# Swaps in an antibody Fv against a DUF4926 protein

The target was a DUF4926 domain-containing protein from Verrucomicrobiota: MIEDLACVRLKRSIAPYPIPVGTTGAVVMVYDADPPGYEVEFFDNEGQTIQDPQTRQFTFTLMEEDLEVIP

The starting Fv, with heavy chain (HC) and light chain (LC) each numbered sequentially: VH: EVQLQESGPSLVKPSQTLSLTCSVTGDSITSGNWNWIRKFPGNKLEYMGYIHDLGFTKYNPSLKSRISITRDTSKNQYYLQLNSVTTEDTATYYCARSLNPFMVDYWGQGTTLTVSS VL: DVLMTQTPLSLPVSLGDQASISCRSSQSLNRGRRLDSLEWYLQKPGQSPKLLIYKASNRESGVPDRFSGSGSGTDFTLKISRVEAEDLGVYYCFQALHNPQTFGAGTKLELK

In silico complex, binder last:
């Protein structure tokens, strides 16, 4: 289980999310489910929050297996 | 373009279960987050919880023992259930859409529910 | 719970005045660089709340540019450069970064 505020990296591409594999981010919310879901804010190379231009979302829903925790 | 409409009883007795329906048109409830928010007498707003487009839920911890938010994607509806109500649950209840857990961009008209003997 | 303190609670104005509303959170709403999770809502009499500002300073579509949001961390401000009659109502700040999500108590913008 990944903790809230954890720094993470995307391990695999998740369609239709516009987030490249290896992009770093932070967990901003943990969903109360089994297994838990995670809401993640990702940062581009400029350090800016990545926003999906189609949906306007600033955060992306992912599962534990999609994420690598970064120390 | 997204429209939300609350429906349900206007009066519930203490200790009973409050049940409300939100009917959504103009978008599918499998897209976005679907919230319940209430406004108490005196204009205080309280965030109650939501159901995610993938079916995850998140509840206000003060309500977690009493609240359930569910959906029926075939009817494009989602629901609030609040158990063991008291007069302190008297409020105007809003259903609302958000794009993330943030940005509540479409609100229903609100439905006033009174808890009284 | 994160306490959202709005000041003032009542703001009497004349049309054309500049108005300024403060919101202070008991915990930082900044998580790293850009997610200042602070929003402003307006509820006009007889209507549902309407999103005005998200991420502290971004205007929602259709919101006039006389509305501006600023601040970061724990201290945030909403300004209205020239108040119009359609701006009257109750303004709420809102945070959704910390569970539970919380609103401020509201600021009633009303005519003198």
């Amino acid at each position: 289980m990944i903790e809230d505020l954890a720094c993470v990296r995307l391990k695999r591409s998740i369609a239709p999310y516009p987030i490249p594999v290896g992009t770093t981010g932070a967990v901003v919310m943990v969903y109360d489910a089994d297994p838990p879901g995670y809401e993640v804010e990702f940062f581009d190379n400029e350090g800016q929050t990545i926003q999906d231009p189609q949906t306007r979302q600033f955060t992306f829903t992912l599962m534990e297996e999609d994420l690598e925790v970064i120390p | 373009e997204v429209q939300l409409q609350e429906s349900g009883p206007s009066l519930v007795k203490p200790s009973q279960t409050l049940s409300l329906t939100c009917s959504v048109t103009g978008d599918s409830i499998t897209s976005g987050n679907w919230n319940w928010i209430r406004k108490f007498p005196g204009n205080k707003l309280e965030y109650m919880g939501y159901i995610h487009d993938l079916g995850f839920t998140k509840y206000n911890p003060s309500l977690k023992s009493r609240i359930s938010i569910t959906r029926d994607t075939s009817k494009n509806q989602y629901y609030l259930q609040l158990n063991s109500v008291t007069t302190e649950d008297t409020a105007t209840y809003y259903c609302a859409r958000s794009l993330n857990p943030f940005m509540v961009d479409y609100w229903g008209q609100g439905t006033t529910l009174t808890v009284s003997s | 719970d994160v306490l959202m303190t709005q000041t003032p609670l009542s703001l009497p104005v004349s049309l054309g005045d500049q108005a300024s509303i403060s919101c202070r959170s008991s915990q930082s709403l900044n998580r790293g660089r850009r997610l200042d999770s602070l929003e402003w809502y307006l509820q006009k009499p007889g209507q549902s709340p309407k999103l005005l500002i998200y991420k502290a300073s971004n205007r929602e579509s259709g919101v006039p540019d006389r509305f501006s949001g600023s601040g970061s961390g724990t201290d945030f401000t909403l300004k209205i450069s020239r108040v119009e009659a359609e701006d009257l109502g109750v303004y709420y700040c809102f945070q959704a970064l910390h569970n539970p999500q919380t609103f401020g108590a509201g600021t009633k913008l009303e005519l003198k």

All structures and binding outcomes here were computed predictions, not experimental measurements.

## Candidate 1: HC G32N and Y50I

HC Gly32 in CDR-H1 had no stable contact, while HC Tyr50 in CDR-H2 lay against target Met29 and Tyr31. Together, the swaps strengthened predicted binding and gave the new template, the best design so far.

HC Asn32 hydrogen-bonded to target Gln57, and HC Ile50 only grazed Met29. HC Lys58 gained packing with target Tyr31 and a salt bridge to Asp32. The added polar contacts may explain the gain, though neither swap was tested alone.

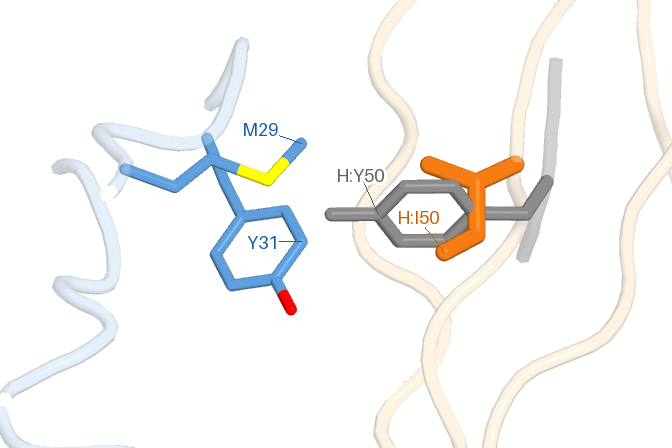
HC Y50I near target Met29 and Tyr31, with the old side chain gray, the new one orange and target residues blue. Here and below, any dashes link polar atoms that lie close in one sampled model; some don't hold up in repeat predictions, and the text doesn't count them.

## Candidate 2: LC E60I

LC Glu60 in CDR-L2 formed a salt bridge with target Arg56. E60I likely made the Fv a looser binder than the template.

Isoleucine found no lasting contact, and HC Leu99 also lost its packing against Arg56. Removing the arginine's negative partner probably accounted for the decline.

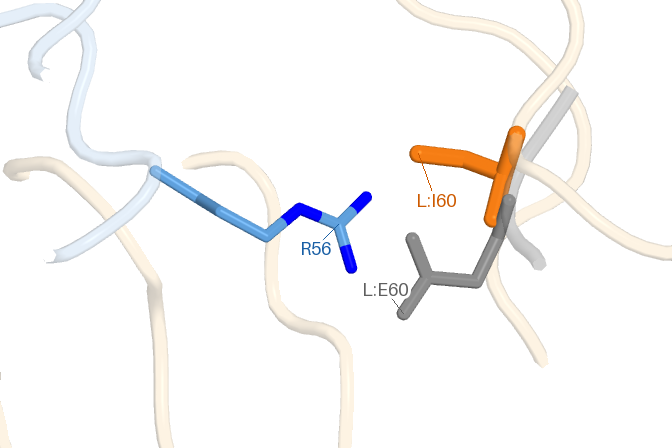
LC E60I and target Arg56.

## Candidate 3: HC N100H and P101R

In CDR-H3, HC Asn100 touched target Gln57 and hydrogen-bonded to Phe58 and Thr59, while HC Pro101 rested on Met29 and Glu39. All told, the double variant was predicted to bind far more weakly.

No reliable bound structure emerged. Two larger side chains may have crowded the loop's interface, but their effects could not be separated.

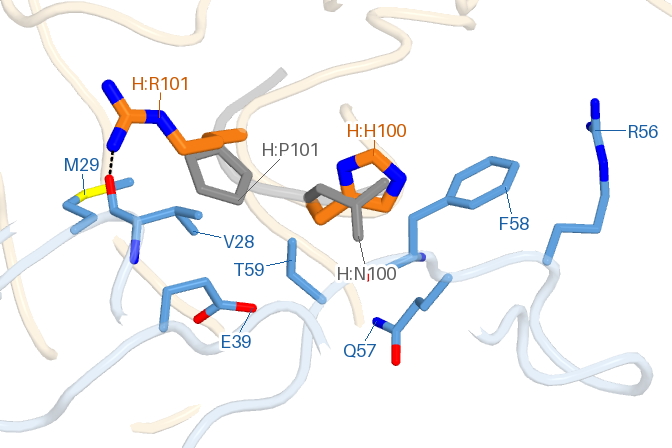
HC N100H and P101R with target Met29, Glu39 and Arg56 through Thr59.

## Candidate 4: HC F56N, HC P101M and LC L35Y

HC Phe56 in CDR-H2 covered target Tyr31, Ala33, Gly37, Thr61 and Met63. HC Pro101 met Met29 and Glu39, and LC Leu35 in CDR-L1 contacted Glu41. Introduced together, the swaps were a large setback for predicted binding.

The complex was too uncertain to assign contacts. Replacing a broadly packed ring with a small polar amide was one plausible cause among the three changes.

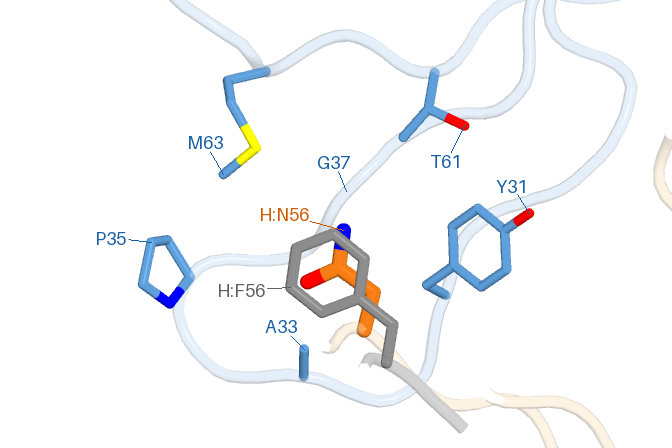
HC F56N with target Tyr31, Ala33, Pro35, Gly37, Thr61 and Met63.

## Candidate 5: HC F56L, HC M103T and LC R31K

HC Phe56 occupied the patch around target Tyr31, HC Met103 in CDR-H3 leaned on Phe58, and LC Arg31 in CDR-L1 brushed Leu5. With these swaps, predicted affinity decreased relative to the template.

LC Lys31 packed against target Leu5, but HC Leu56 reached only Tyr31 and HC Thr103 had no persistent contact. The smaller HC side chains probably buried too little nonpolar surface.

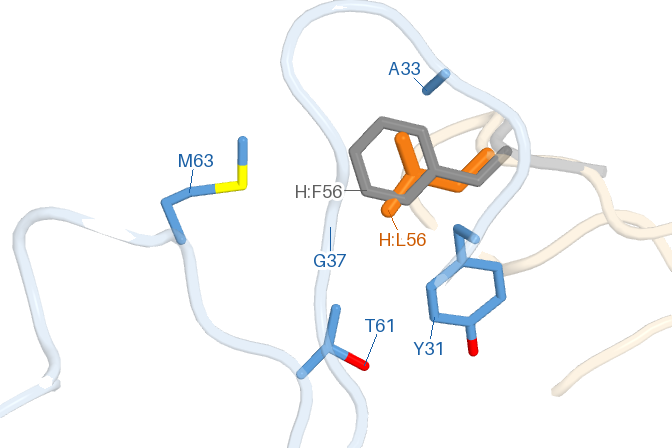
HC F56L with target Tyr31, Ala33, Gly37, Thr61 and Met63.

## Candidate 6: LC Y54W

LC Tyr54, a framework residue, sat against target Phe58. Modelled binding by the Y54W variant resembled that of the template, which was retained.

Tryptophan kept the Phe58 contact, suggesting that either aromatic ring could serve. Other contacts shifted without net benefit.

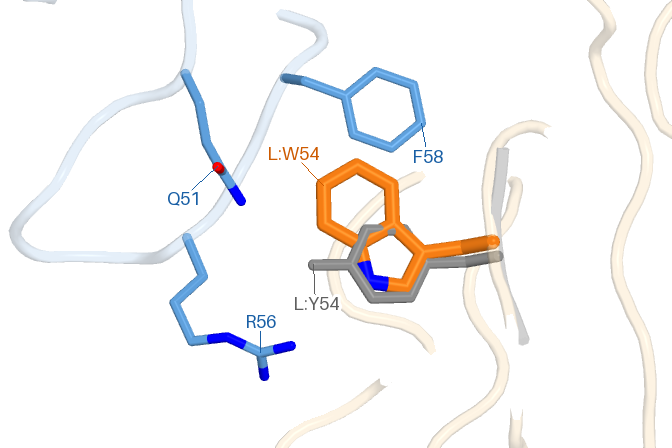
LC Y54W with target Gln51, Arg56 and Phe58.

## Candidate 7: HC N100S, HC M103Q and LC K55M

HC Asn100 hydrogen-bonded to target Phe58 and Thr59, while HC Met103 and LC Lys55 in CDR-L2 both flanked Phe58. The three swaps weakened predicted binding.

HC Ser100 made a backbone hydrogen bond with target Phe58, and HC Gln103 and LC Met55 still touched that residue. However, HC Pro101 left target Met29 and Glu39 for Thr59. Less favorable seating of CDR-H3 may have been responsible.

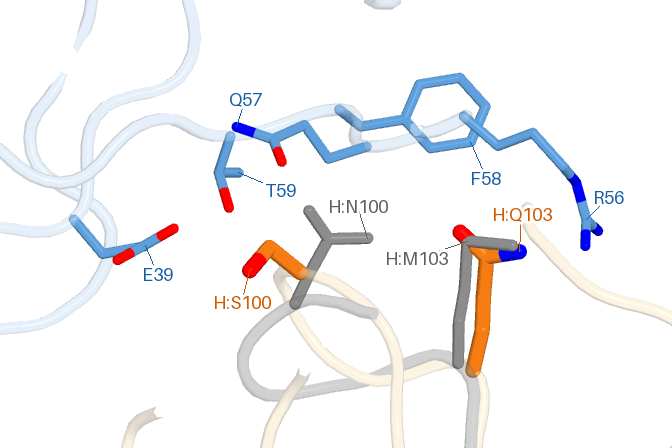
HC N100S and M103Q with target Glu39 and Arg56 through Thr59.

## Candidate 8: LC E60W

LC Glu60 still paired with target Arg56. E60W was expected to make the Fv a looser binder than the template.

Tryptophan did not engage the target, and CDR-H3 lost contacts along target Arg56, Gln57 and Phe58. Both uncharged replacements had now fallen short, pointing to the value of the salt bridge.

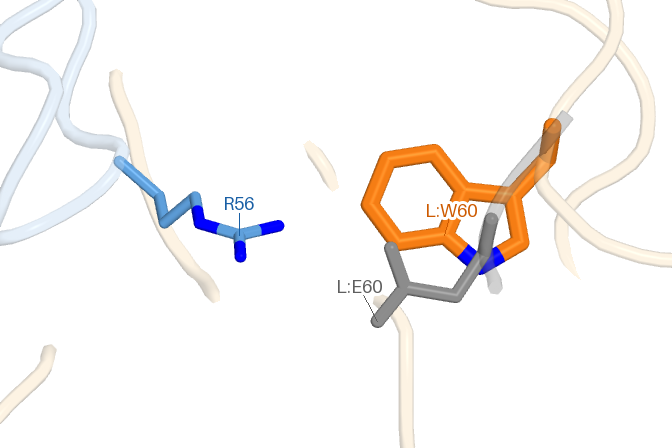
LC E60W and target Arg56.

## Candidate 9: HC D105E

HC Asp105 in CDR-H3 only just reached target Arg56. Overall, the D105E variant bound about as well in the prediction, and the template stayed.

The longer glutamate formed a salt bridge with Arg56, while HC Leu99 lost its backbone hydrogen bond to target Gln57. Gains and losses may have cancelled.

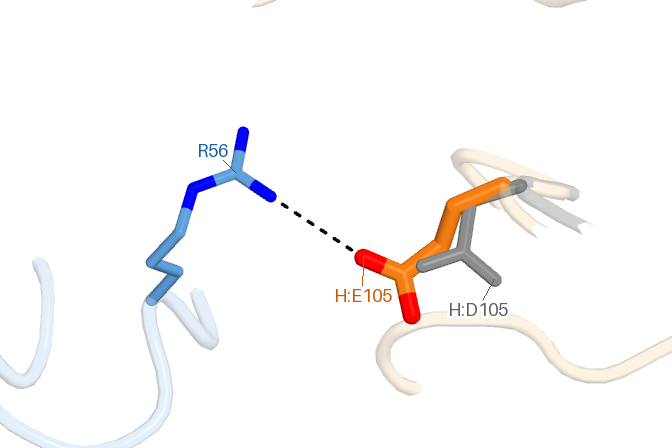
HC D105E and target Arg56.

## Candidate 10: HC F102Y

HC Phe102 in CDR-H3 rested against target Thr59. F102Y was an improvement for predicted binding and entered the template.

Tyrosine itself held no steady contact, although LC Lys55 gained a salt bridge to target Glu41. The benefit may have been indirect, since the local contacts did not explain it.

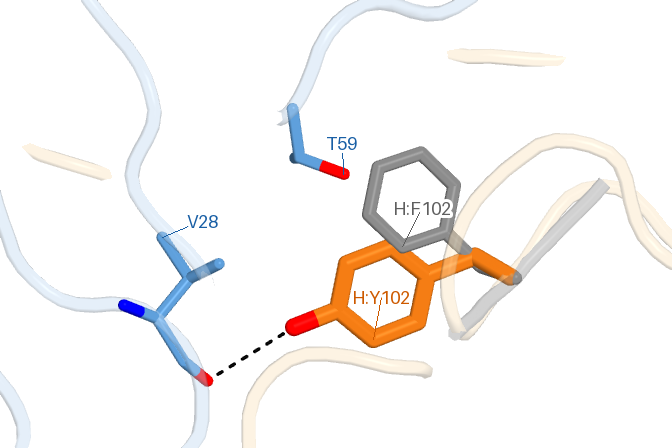
HC F102Y with target Val28 and Thr59.

## Candidate 11: LC L35Y

LC Leu35 lightly touched target Glu41 and Thr49. With L35Y alone, computed affinity fell below that of the template.

Tyrosine packed against and hydrogen-bonded to Glu41, but HC Asn32 and Leu99 both lost their hydrogen bonds to target Gln57. The larger ring may have shifted the Fv, trading a local gain for losses elsewhere.

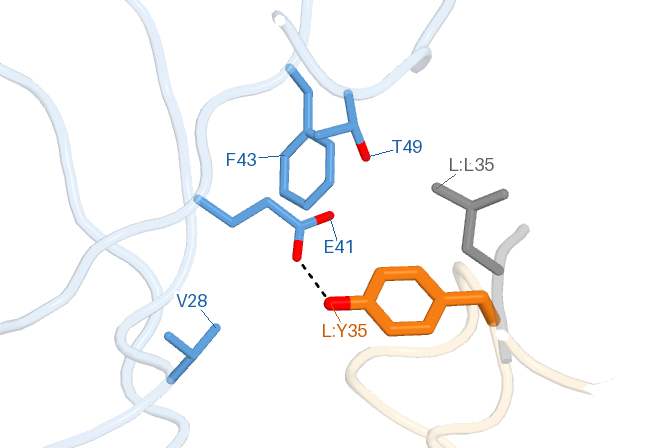
LC L35Y with target Val28, Glu41, Phe43 and Thr49.

## Candidate 12: HC H52N

HC His52 in CDR-H2 packed against target Tyr31 and Thr61 and hydrogen-bonded to the latter. Predicted binding by the H52N variant surpassed that of the template, and the swap was kept.

Asparagine hydrogen-bonded to both residues, and HC Leu54 settled against Thr61. The compact amide, able to donate and accept hydrogen bonds, probably suited these hydroxyl-bearing residues better.

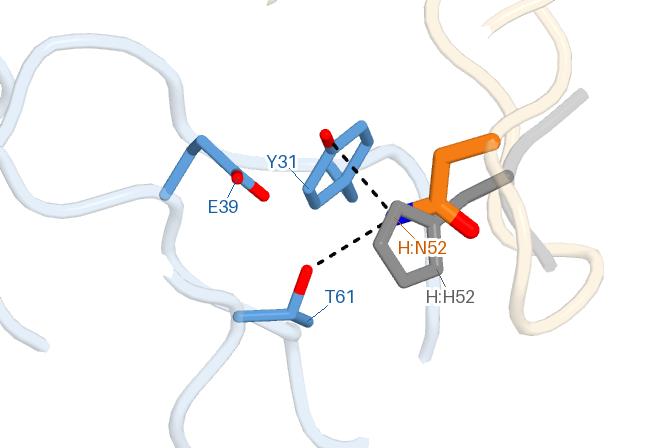
HC H52N with target Tyr31, Glu39 and Thr61.

## Candidate 13: HC P101I

HC Pro101 contacted target Met29, Glu39 and Thr59. P101I left predicted binding essentially unchanged and was not adopted.

Isoleucine packed against target Val28 and Met29 instead. This nonpolar contact apparently compensated for those lost, suggesting that the proline ring was not essential.

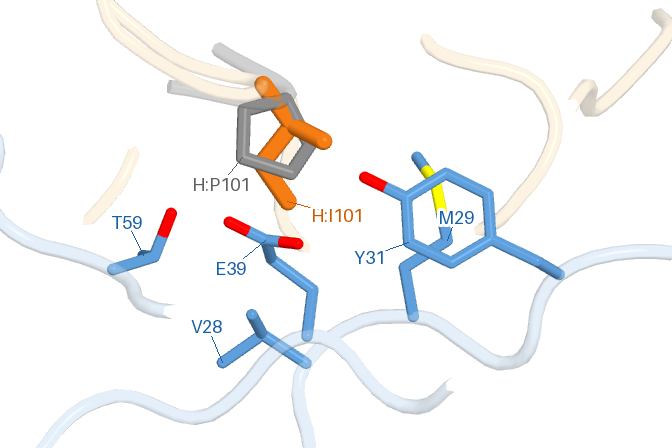
HC P101I with target Val28, Met29, Tyr31, Glu39 and Thr59.

## Candidate 14: HC L99R, P101L and Y102S

The HC Leu99 backbone hydrogen-bonded to target Gln57, HC Pro101 met Met29, Glu39 and Thr59, and HC Tyr102 now touched Thr59. These CDR-H3 swaps likely made the Fv a looser binder.

HC Arg99 kept the backbone bond but brought a positive charge beside target Arg56. HC Leu101 packed against target Val28, Met29 and Glu39, while HC Ser102 lost contact. Repulsion and the missing ring could each have contributed.

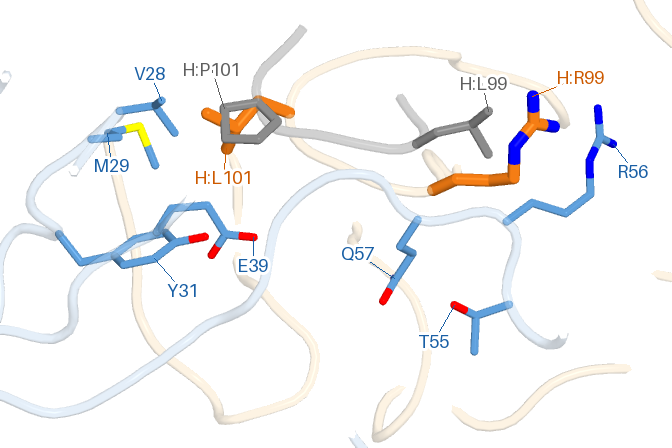
HC P101L and L99R with target Val28, Met29, Tyr31, Glu39 and Thr55 through Gln57.

## Candidate 15: HC N100G, HC Y102F and LC R34V

HC Asn100 packed against and hydrogen-bonded to target Phe58 and Thr59. HC Tyr102 touched Thr59, and LC Arg34 in CDR-L1 skimmed Gly47 and Gln48. All told, this variant was predicted to bind more strongly, and it became the template.

HC Gly100 scarcely met the target, but HC Leu99 gained a backbone-to-backbone hydrogen bond with Phe58, and HC Phe102 packed against Phe58 and Thr59. HC Asn32 now bonded to target Thr55 and, through its backbone, Gln57. LC Val34 lightly touched target Ala26, Val28, Glu41 and Phe43. Glycine may have let CDR-H3 settle more closely, though no swap could be credited individually.

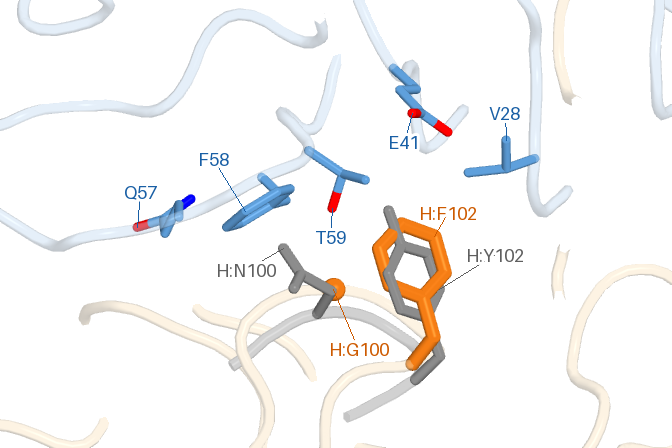
HC Y102F and N100G with target Val28, Glu41 and Gln57 through Thr59.

## Candidate 16: HC P101I, LC N30V and LC R33K

HC Pro101 now contacted target Val28, Met29, Glu39 and Thr59. In CDR-L1, LC Asn30 had no stable contact, while LC Arg33 hydrogen-bonded to target Thr24 and lay against Phe43. Together, the swaps were a setback for predicted binding.

HC Ile101 and LC Lys33 kept the same partners, and LC Val30 remained unengaged, so the contacts offered little explanation. P101I had been neutral earlier, but on a different template.

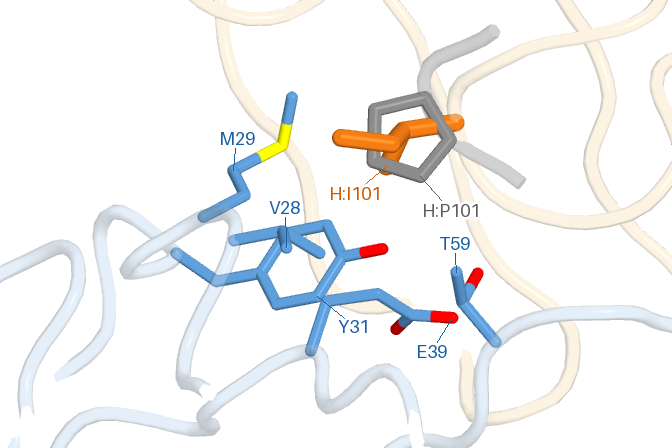
HC P101I with target Val28, Met29, Tyr31, Glu39 and Thr59.

## The final template

Candidate 15 was the best design overall, with a confidently modelled interface and far better predicted binding than the start. It carried HC G32N, Y50I, H52N and N100G plus LC R34V, with HC position 102 back at phenylalanine.

Its sequence: VH: EVQLQESGPSLVKPSQTLSLTCSVTGDSITSNNWNWIRKFPGNKLEYMGIINDLGFTKYNPSLKSRISITRDTSKNQYYLQLNSVTTEDTATYYCARSLGPFMVDYWGQGTTLTVSS VL: DVLMTQTPLSLPVSLGDQASISCRSSQSLNRGRVLDSLEWYLQKPGQSPKLLIYKASNRESGVPDRFSGSGSGTDFTLKISRVEAEDLGVYYCFQALHNPQTFGAGTKLELK

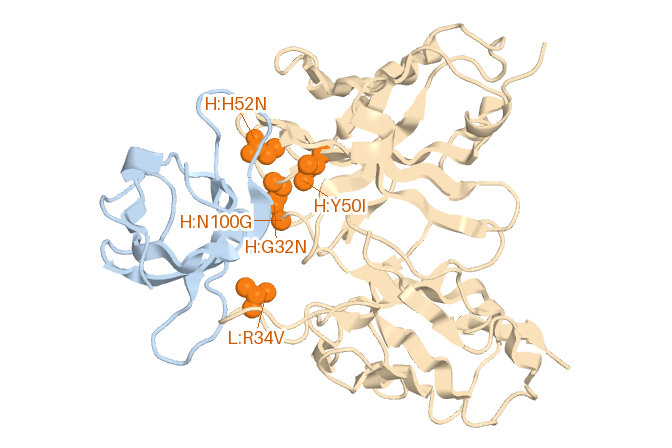
The final complex, with the target pale blue, the binder pale orange and side chains differing from the start as orange spheres.

## What the predictions favored

Around target Tyr31 and Thr61, the predictions favored a small hydrogen-bonding amide at HC 52 beside a broad aromatic ring at HC 56. HC Lys58 and Lys64 complemented target Asp32, while LC Lys55 paired with Glu41.

Along target Thr55 to Thr59, the best design used HC Asn32 and the HC Leu99 backbone for hydrogen bonds, with glycine at HC 100. HC Leu99, Phe102 and Met103 and an aromatic at LC 54 surrounded target Phe58. Proline at HC 101 suited the Val28 and Met29 surface, with isoleucine tolerated on an earlier template.

Single swaps argued against removing the acid at LC 60, although its bridge to target Arg56 was not evident in the final model, and against tyrosine at LC 35. Combined swaps suggested, less firmly, avoiding smaller residues at HC 56, a positive charge at HC 99, and bulky polar residues at HC 100 and 101. New contacts alone did not guarantee better predicted binding, particularly when others along target Arg56 to Phe58 were lost.